Target, ribose 1,5-bisphosphate phosphokinase PhnN from Pseudomonadota: MRGRLIYLIGPSGAGKDSLLDAARESLAGRGVRIARRVITRSAEAVGEAAHSVSPQEFERLEAQGAFALSWRANGLAYGITVEIDEWLASGEQVLVNGSRGYLGTARERYPDLLAVLLSVEQDVLRQRLHARGRETAEQIESRLARNALFAGELDDYIRLDNSTPLSESVERLLALIDEHVPRD

Starting minibinder: QQYHFDSEEVLRAALRFLERVLDGELQRSYFEDDDEDADSPAARARARAIAGTPEGRRHRAWARRVYDRLSQ

Co-folded model of the target and the binder:
């Protein structure tokens, strides 16, 4: 039985990294692998979650067909190696921390992928950003506006709320996977 | 497509962003990663670089469509 790709997307401030960190062991217990991202900036290399390469090496790997998925965002390049195809073929589920802009192309390669949108209610996100104290009121409203536009542009996805404590979001993620990725 | 704004401030911020995309000052951002640089010298330079290309035209067409929908 072939495994399914779970394509996690979400705007800035939605908490994708925190969610995946918190869910890692529970996902592993369900046979879900979090795909490692190859990234062109070392500042994003934290532990084993990502591997940093030079832009030149990234382009070489991409030209050689090393990536199942590859995209550009925020001046960086991101790649998911073809190793995920072996995992999927073995029946393992694969979760990708993905990009909204690449979702269409990802669906061409994985037509049955499960698109999951991580979202946060605007009042909750406003409070979180305000508590950090690093942004002006204008910057906060601008971020909320762009998040709302982000959510309004997506079709054919399942919403995952991250407005409540992180442990609840983990439970929602696991329940969503159990519902849409059945095990034999 | 459905847009939800919980306050007039967020809606006005969305309209202001769309106006700047229409004017070619900003680009449509995909909003999927760190967006700290959405209005930065680099972001504005990218918007100018793509303005005359099919990509830039798609961004402005998108902004026109959404702006008209939100302002009604």
């Amino acid at each position: 039985m072939r495994g399914r790709l779970i394509y996690l997307i979400g705007p800035s401030g939605a908490g994708k990294d925190s969610l995946l960190d918190a869910a890692r062991e529970s996902l592993a217990g369900r046979g879900v692998r979090i795909a490692r991202r190859v990234i062109t900036r070392s500042a994003e290399a934290v532990g084993e979650a990502a591997h940093s390469v030079s832009p030149q090496e990234f382009e070489r790997l991409e030209a050689q067909g090393a990536f199942a998925l590859s995209w550009r965002a925020n001046g960086l390049a991101y790649g998911i190696t073809v190793e995920i195809d072996e995992w999927l073929a073995s029946g393992e589920q694969v979760l990708v921390n993905g990009s909204r802009g690449y979702l269409g192309t990802a669906r061409e390669r994985y037509p049955d992928l499960l698109a999951v949108l991580l979202s946060v209610e605007q009042d909750v996100l406003r409070q979180r950003l305000h508590a950090r104290g690093r942004e002006t009121a204008e910057q906060i409203e601008s971020r909320l506006a762009r998040n709302a536009l982000f959510a309004g542009e997506l079709d054919d996805y399942i919403r995952l709320d991250n407005s409540t404590p992180l442990s609840e979001s983990v439970e929602r993620l696991l329940a969503l996977i159990d519902e849409h990725v059945p095990r034999d | 497509q459905q847009y939800h704004f919980d306050s007039e401030e967020v809606l006005r911020a969305a309209l202001r962003f769309l106006e700047r995309v229409l004017d070619g000052e900003l680009q449509r951002s995909y909003f999927e990663d760190d967006d700290e640089d959405a209005d930065s010298p680099a972001a504005r330079a990218r918007a100018r670089a793509i303005a005359g290309t099919p990509e830039g035209r798609r961004h402005r067409a998108w902004a026109r469509r959404v702006y008209d929908r939100l302002s009604q």

All structures and binding effects here are computed predictions, and experiments might show otherwise.

## Candidate 1: Tyr3 and Glu32

With asparagine in place of the binder's Tyr3 and valine in place of its Glu32, predicted binding is sharply reduced. Originally, Tyr3 lies against target Leu149 and Gly152 and hydrogen-bonds to Glu153, while Glu32 hydrogen-bonds to target Ser99. The variant cannot be placed reliably, and either mutation could be responsible.

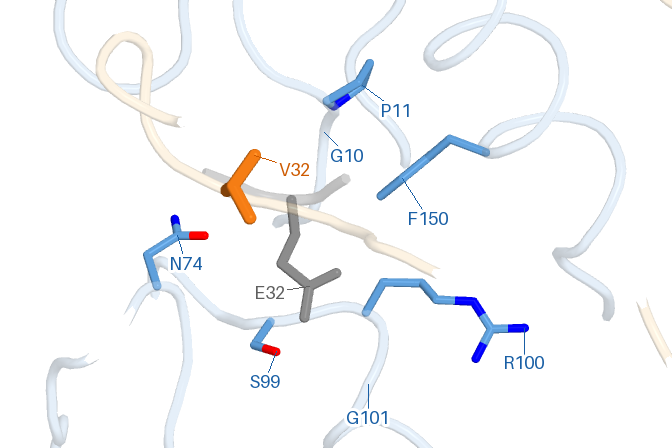
Valine (orange) in place of binder Glu32 (gray), overlaid on the earlier pose, with target residues including Ser99, Arg100 and Phe150 in blue. Each close-up shows one of several predicted models, with close polar atoms joined by dashes; some don't hold up in repeat predictions, and the text doesn't count them.

## Candidate 2: Glu9

Asparagine in place of Glu9, in helix 1, leaves predicted binding essentially unchanged. Asparagine rests against target Glu141, which glutamate only grazes, while binder Asp34 loses a backbone hydrogen bond to target Asn74. The starting design is retained.

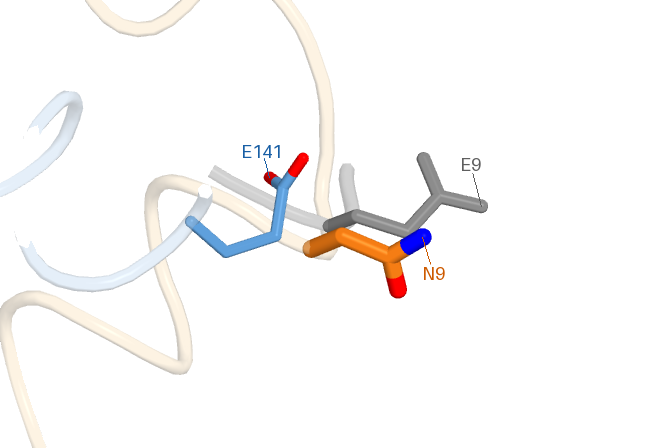
Asparagine in place of Glu9, beside target Glu141.

## Candidate 3: Val10 and Tyr30

Threonine in place of Val10 and phenylalanine in place of Tyr30 together improve predicted binding. Threonine keeps valine's packing against target Leu144 and Ala145 and adds hydrogen bonds to Arg126 and Glu141, so its methyl and hydroxyl plausibly suit this mixed surface. In helix 2, the ring at position 30 moves from target Gly101 to Arg146. Neither mutation can be credited alone, and both enter the best design so far.

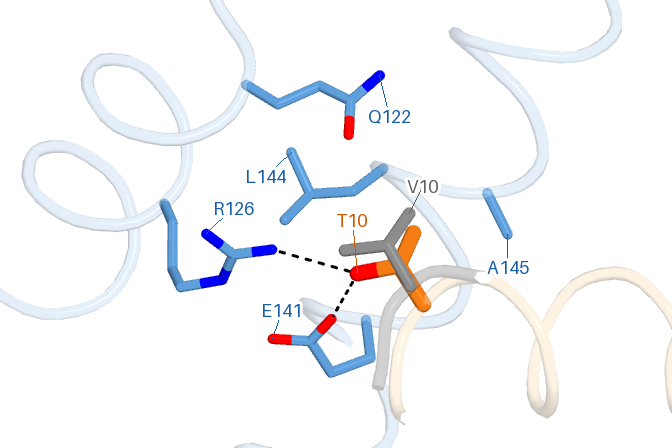
Threonine in place of Val10, among target Arg126, Glu141, Leu144 and Ala145.

## Candidate 4: Asp6 and Phe17

Threonine in place of Asp6, with glutamine in place of Phe17, greatly reduces predicted binding. Asp6 ties a binder loop to target Gln122 and Asp123 through hydrogen bonds, and Phe17 covers target Arg146 and Leu149. No dependable bound arrangement emerges, perhaps because polar anchoring and nonpolar packing are both disturbed.

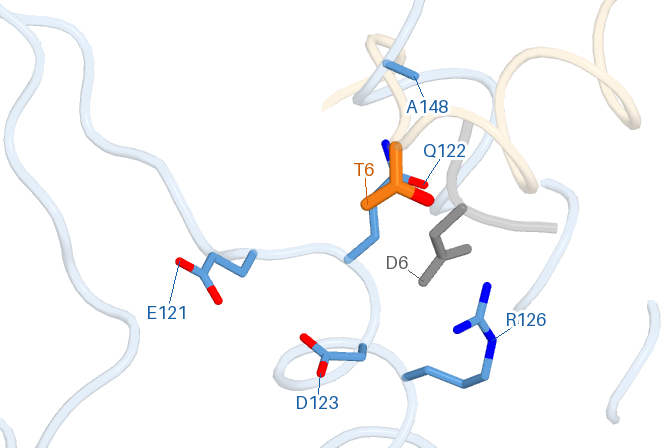
Threonine in place of Asp6, overlaid on the earlier pose near target Gln122 and Asp123.

## Candidate 5: Thr10

With methionine in place of Thr10, predicted binding is reduced. Methionine still contacts target Leu144 and Ala145 and reaches Gln122, but gives up the hydrogen bonds to Arg126 and Glu141. Extra nonpolar bulk appears to be a poor exchange for them.

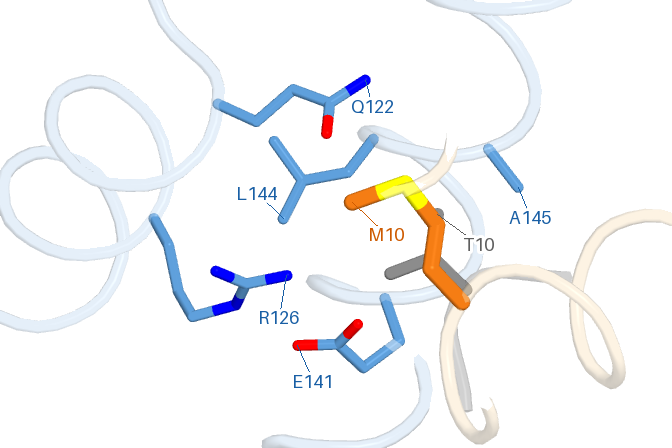
Methionine in place of Thr10, with target Gln122, Arg126, Glu141 and Leu144.

## Candidate 6: Gln1 and Tyr3

Asparagine in place of Gln1 and alanine in place of Tyr3 reduce predicted binding. Position 1 only brushes the target either way. Alanine keeps contact with target Leu149 but loses tyrosine's hold on Gly152 and Glu153, including the hydrogen bond. That loss is the likelier cause, although it is not isolated.

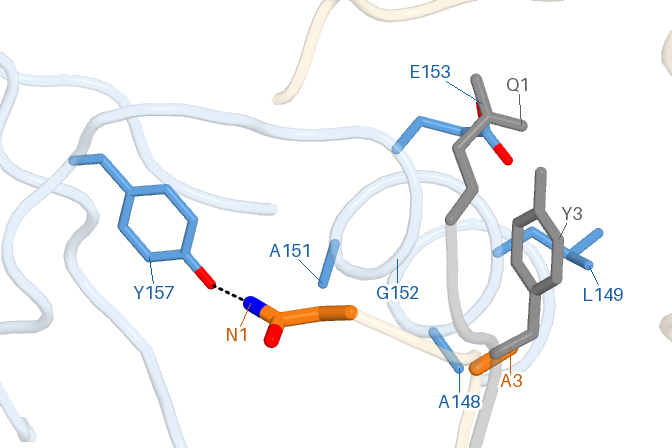
Alanine in place of Tyr3 and asparagine in place of Gln1, near target Leu149, Gly152 and Glu153.

## Candidate 7: Phe5 and Thr10

This candidate has leucine in place of Phe5 and glutamine in place of Thr10, and predicted binding is strongly reduced. Leucine scarcely reaches target Ala148, where the ring had rested. Glutamine hydrogen-bonds to target Gln122 and Glu141 but loses the Arg126 bond and the packing against Leu144 and Ala145. Binder Asp6 also releases Gln122, suggesting a disturbed loop.

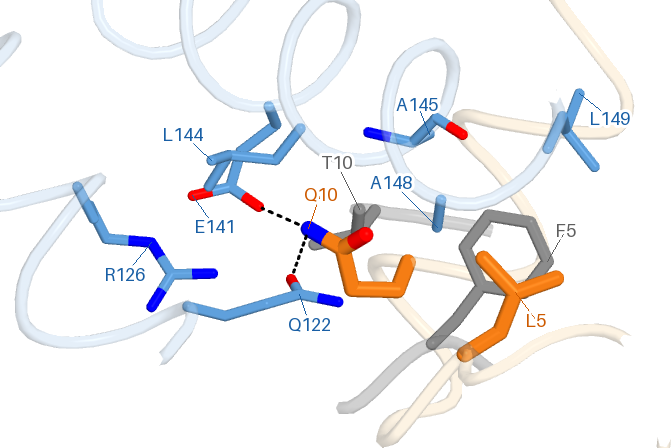
Glutamine in place of Thr10 and leucine in place of Phe5, with target Gln122, Glu141 and Ala148.

## Candidate 8: Gln1 and Thr10

Proline in place of Gln1, combined with aspartate in place of Thr10, sharply reduces predicted binding. Position 1 remains peripheral. Aspartate forms a salt bridge with target Arg126 but sits near the negative Glu141. Repulsion may help explain why the binder shifts and its His4 and Asp6 lose backbone hydrogen bonds to target Gln122.

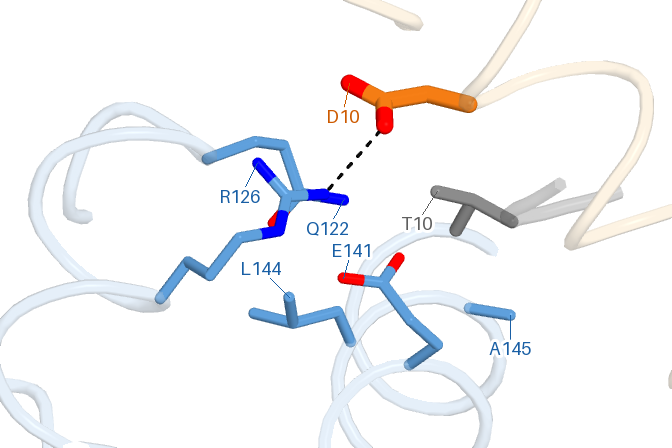
Aspartate in place of Thr10, near target Arg126 and Glu141.

## Candidate 9: Ala14 and Leu70

With methionine in place of Ala14 and proline in place of Leu70, predicted binding is greatly reduced. Ala14 sits against target Leu149, which Leu70 only skims. The variant has no trustworthy placement: methionine may crowd the interface, and proline may disrupt helix 4.

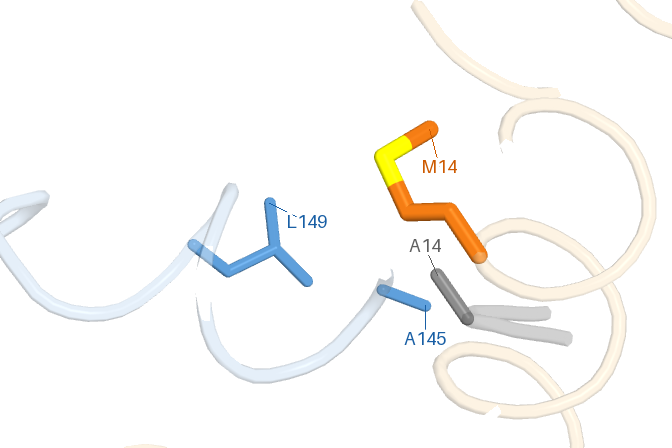
Methionine in place of Ala14, with target Ala145 and Leu149.

## Candidate 10: Asp6 and Glu36

Leucine in place of Asp6 and glutamine in place of Glu36 strongly reduce predicted binding. Position 36 stays in marginal contact with target Asn74. Leucine loses the hydrogen bonds to target Gln122 and Asp123, and binder Tyr3 and His4 lose theirs to Glu153 and Gln122, respectively. Asp6 may therefore organize this whole loop.

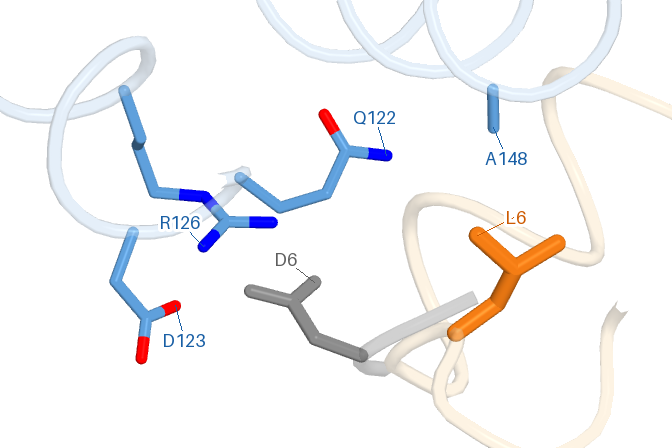
Leucine in place of Asp6, near target Gln122, Asp123 and Ala148.

## Candidate 11: Glu9

With arginine in place of Glu9, predicted binding is about the same. Both residues lie against target Glu141. Removing the like-charge pairing brings no evident gain, suggesting that charge matters little here, and the mutation is not kept.

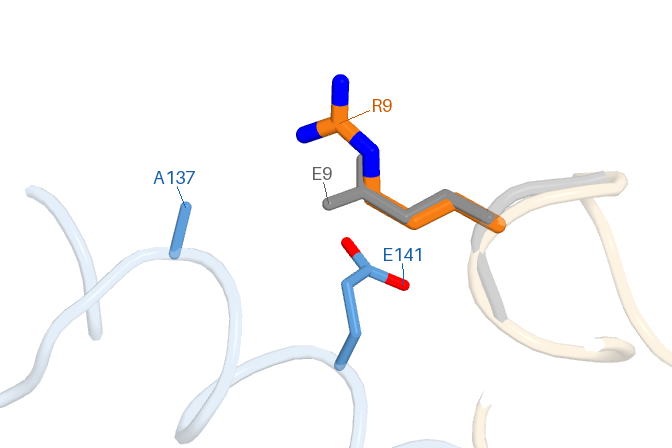
Arginine in place of Glu9, with target Ala137 and Glu141.

## Candidate 12: Asp35

Glutamate in place of Asp35 leaves predicted binding practically unchanged. This loop aspartate has no stable target partner, and the longer glutamate only grazes target Arg132. Aspartate is retained.

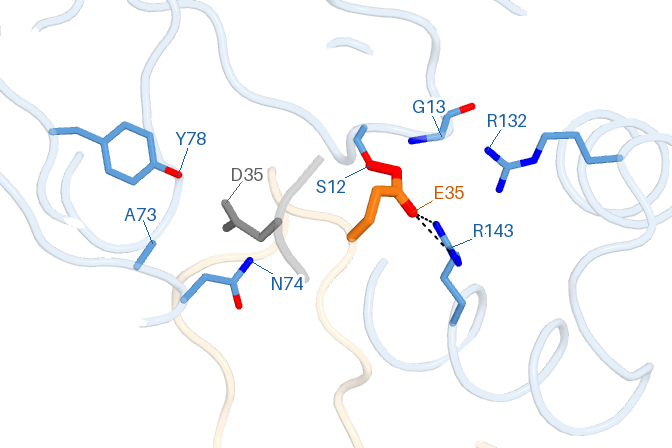
Glutamate in place of Asp35, with target Ser12, Arg132 and Arg143.

## Candidate 13: Phe31

Isoleucine in place of Phe31, in helix 2, improves predicted binding. Phenylalanine contacts target Arg146 and Phe150 and shares a backbone hydrogen bond with Ser12; isoleucine instead settles against Leu149 and Phe150. The binder shifts, gaining salt bridges from its Arg28 to target Glu153 and from its Asp34 to target Arg100. A smaller hydrophobic residue may let the helix seat better. This becomes the best design so far.

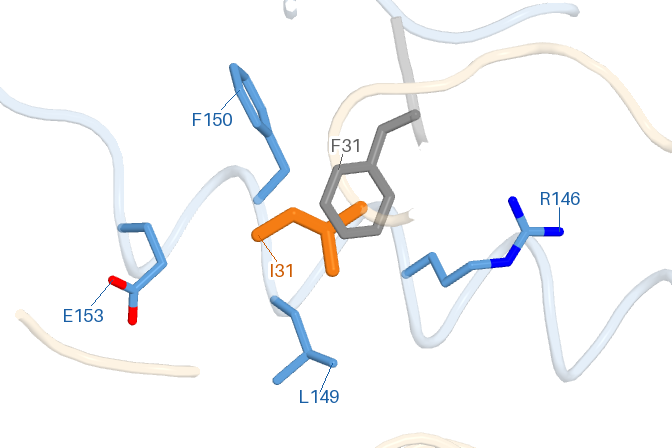
Isoleucine in place of Phe31, with the previous binder overlaid on the new pose, near target Arg146, Leu149 and Phe150.

## Candidate 14: Ile31 and Ala47

With leucine in place of both Ile31 and Ala47, predicted binding is improved. Leu31 keeps target Leu149 and Phe150 while recovering the Arg146 contact and Ser12 backbone bond. In helix 3, Leu47 reaches target Asn74, where alanine had no lasting contact. These gains apparently help offset losses, including the hydrogen bond from binder Tyr3 to target Glu153. Their separate effects are unknown, and both mutations are carried forward.

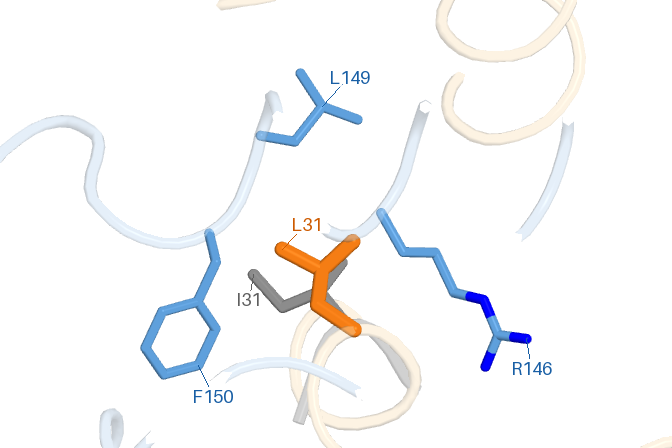
Leucine in place of Ile31, with the previous binder overlaid on the new pose, against target Arg146, Leu149 and Phe150.

## Candidate 15: Asp34

Isoleucine in place of Asp34 sharply reduces predicted binding. This loop aspartate now hydrogen-bonds to target Ser12 and the Gly13 backbone. A hydrocarbon side chain cannot do so, which may explain why the variant finds no reliable bound position.

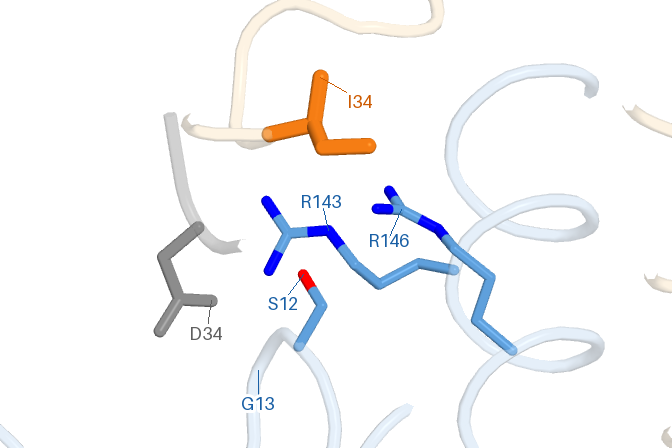
Isoleucine in place of Asp34, overlaid on the earlier pose beside target Ser12 and Gly13.

## Candidate 16: Gln1 and Leu31

Tyrosine in place of Gln1 and lysine in place of Leu31 greatly reduce predicted binding. Tyrosine adds contact with target Gly152. Lysine keeps the backbone bond to target Ser12 but leaves Arg146, Leu149 and Phe150 for Tyr78, near the positive Arg37, and the binder shifts. Lost hydrophobic packing and charge repulsion are plausible causes.

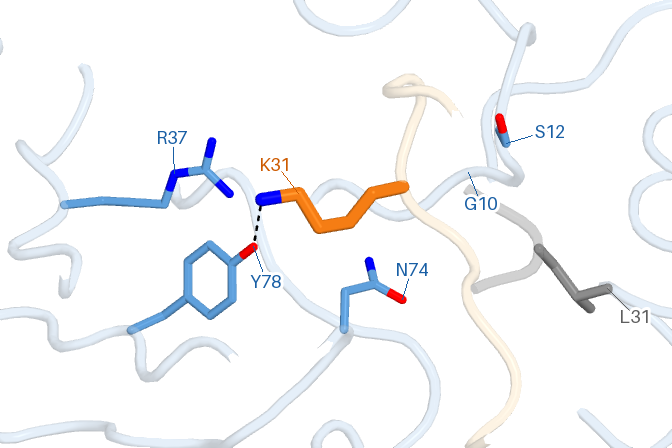
Lysine in place of Leu31, with the previous binder overlaid on the new pose, near target Ser12, Arg37 and Tyr78.

## Candidate 17: Glu32

With lysine in place of Glu32, predicted binding is strongly reduced. Glutamate hydrogen-bonds to target Ser99 and the Arg100 backbone and lies against Phe150. The variant's placement is uncertain, but the site probably needs a hydrogen-bond acceptor, which lysine's side chain lacks.

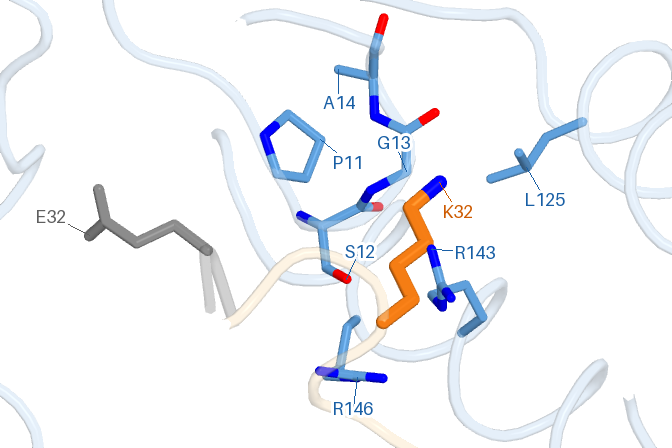
Lysine in place of Glu32, overlaid on the earlier pose with target Ser12, Arg143 and Arg146.

## Candidate 18: Glu36 and Trp62

Glutamine in place of Glu36, together with histidine in place of Trp62, sharply reduces predicted binding. Glu36 now forms a salt bridge with target Arg143, which glutamine loses. Histidine, in helix 4, gains a hydrogen bond to target Glu153, but the binder moves and loses backbone bonds to target Gln122 and Glu141. Either mutation could drive the movement.

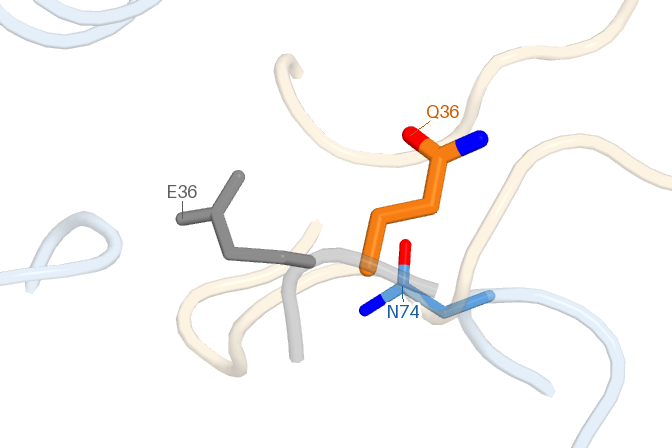
Glutamine in place of Glu36, with the previous binder overlaid on the new pose, near target Asn74.

## What the predictions favor

Candidate 14 is the best overall, with predicted binding greatly improved over the start. It carries threonine in place of Val10, phenylalanine in place of Tyr30, and leucine in place of both Phe31 and Ala47.

Final sequence: QQYHFDSEETLRAALRFLERVLDGELQRSFLEDDDEDADSPAARARLRAIAGTPEGRRHRAWARRVYDRLSQ

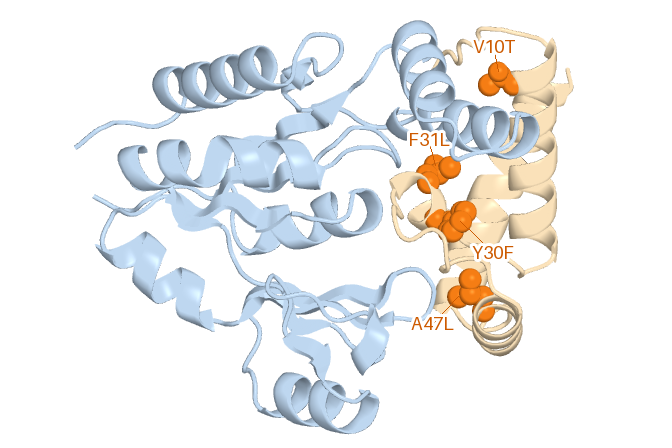
The final complex, with the target pale blue, the binder pale orange and the mutated side chains as orange spheres.

The predictions favor nonpolar cover for the target helix from Leu144 to Phe150, supplied by binder Tyr3, Phe5, Ala14, Phe17, Leu18, Phe30 and a medium-sized aliphatic residue at position 31. At position 10 they favor threonine, which combines compact packing with hydrogen bonds to target Arg126 and Glu141.

Around this core, they favor acidic hydrogen-bonding residues: Asp6 for target Gln122 and Asp123, Glu32 for target Ser99 and Arg100, and Asp34 for target Ser12 and Gly13. Binder positions 9 and 35 tolerate the substitutions tried.

Single mutations argue against methionine at position 10, lysine at 32 and isoleucine at 34. Less directly, paired mutations argue against shrinking Tyr3, replacing Asp6, enlarging Ala14, or putting a charge at position 10 or 31.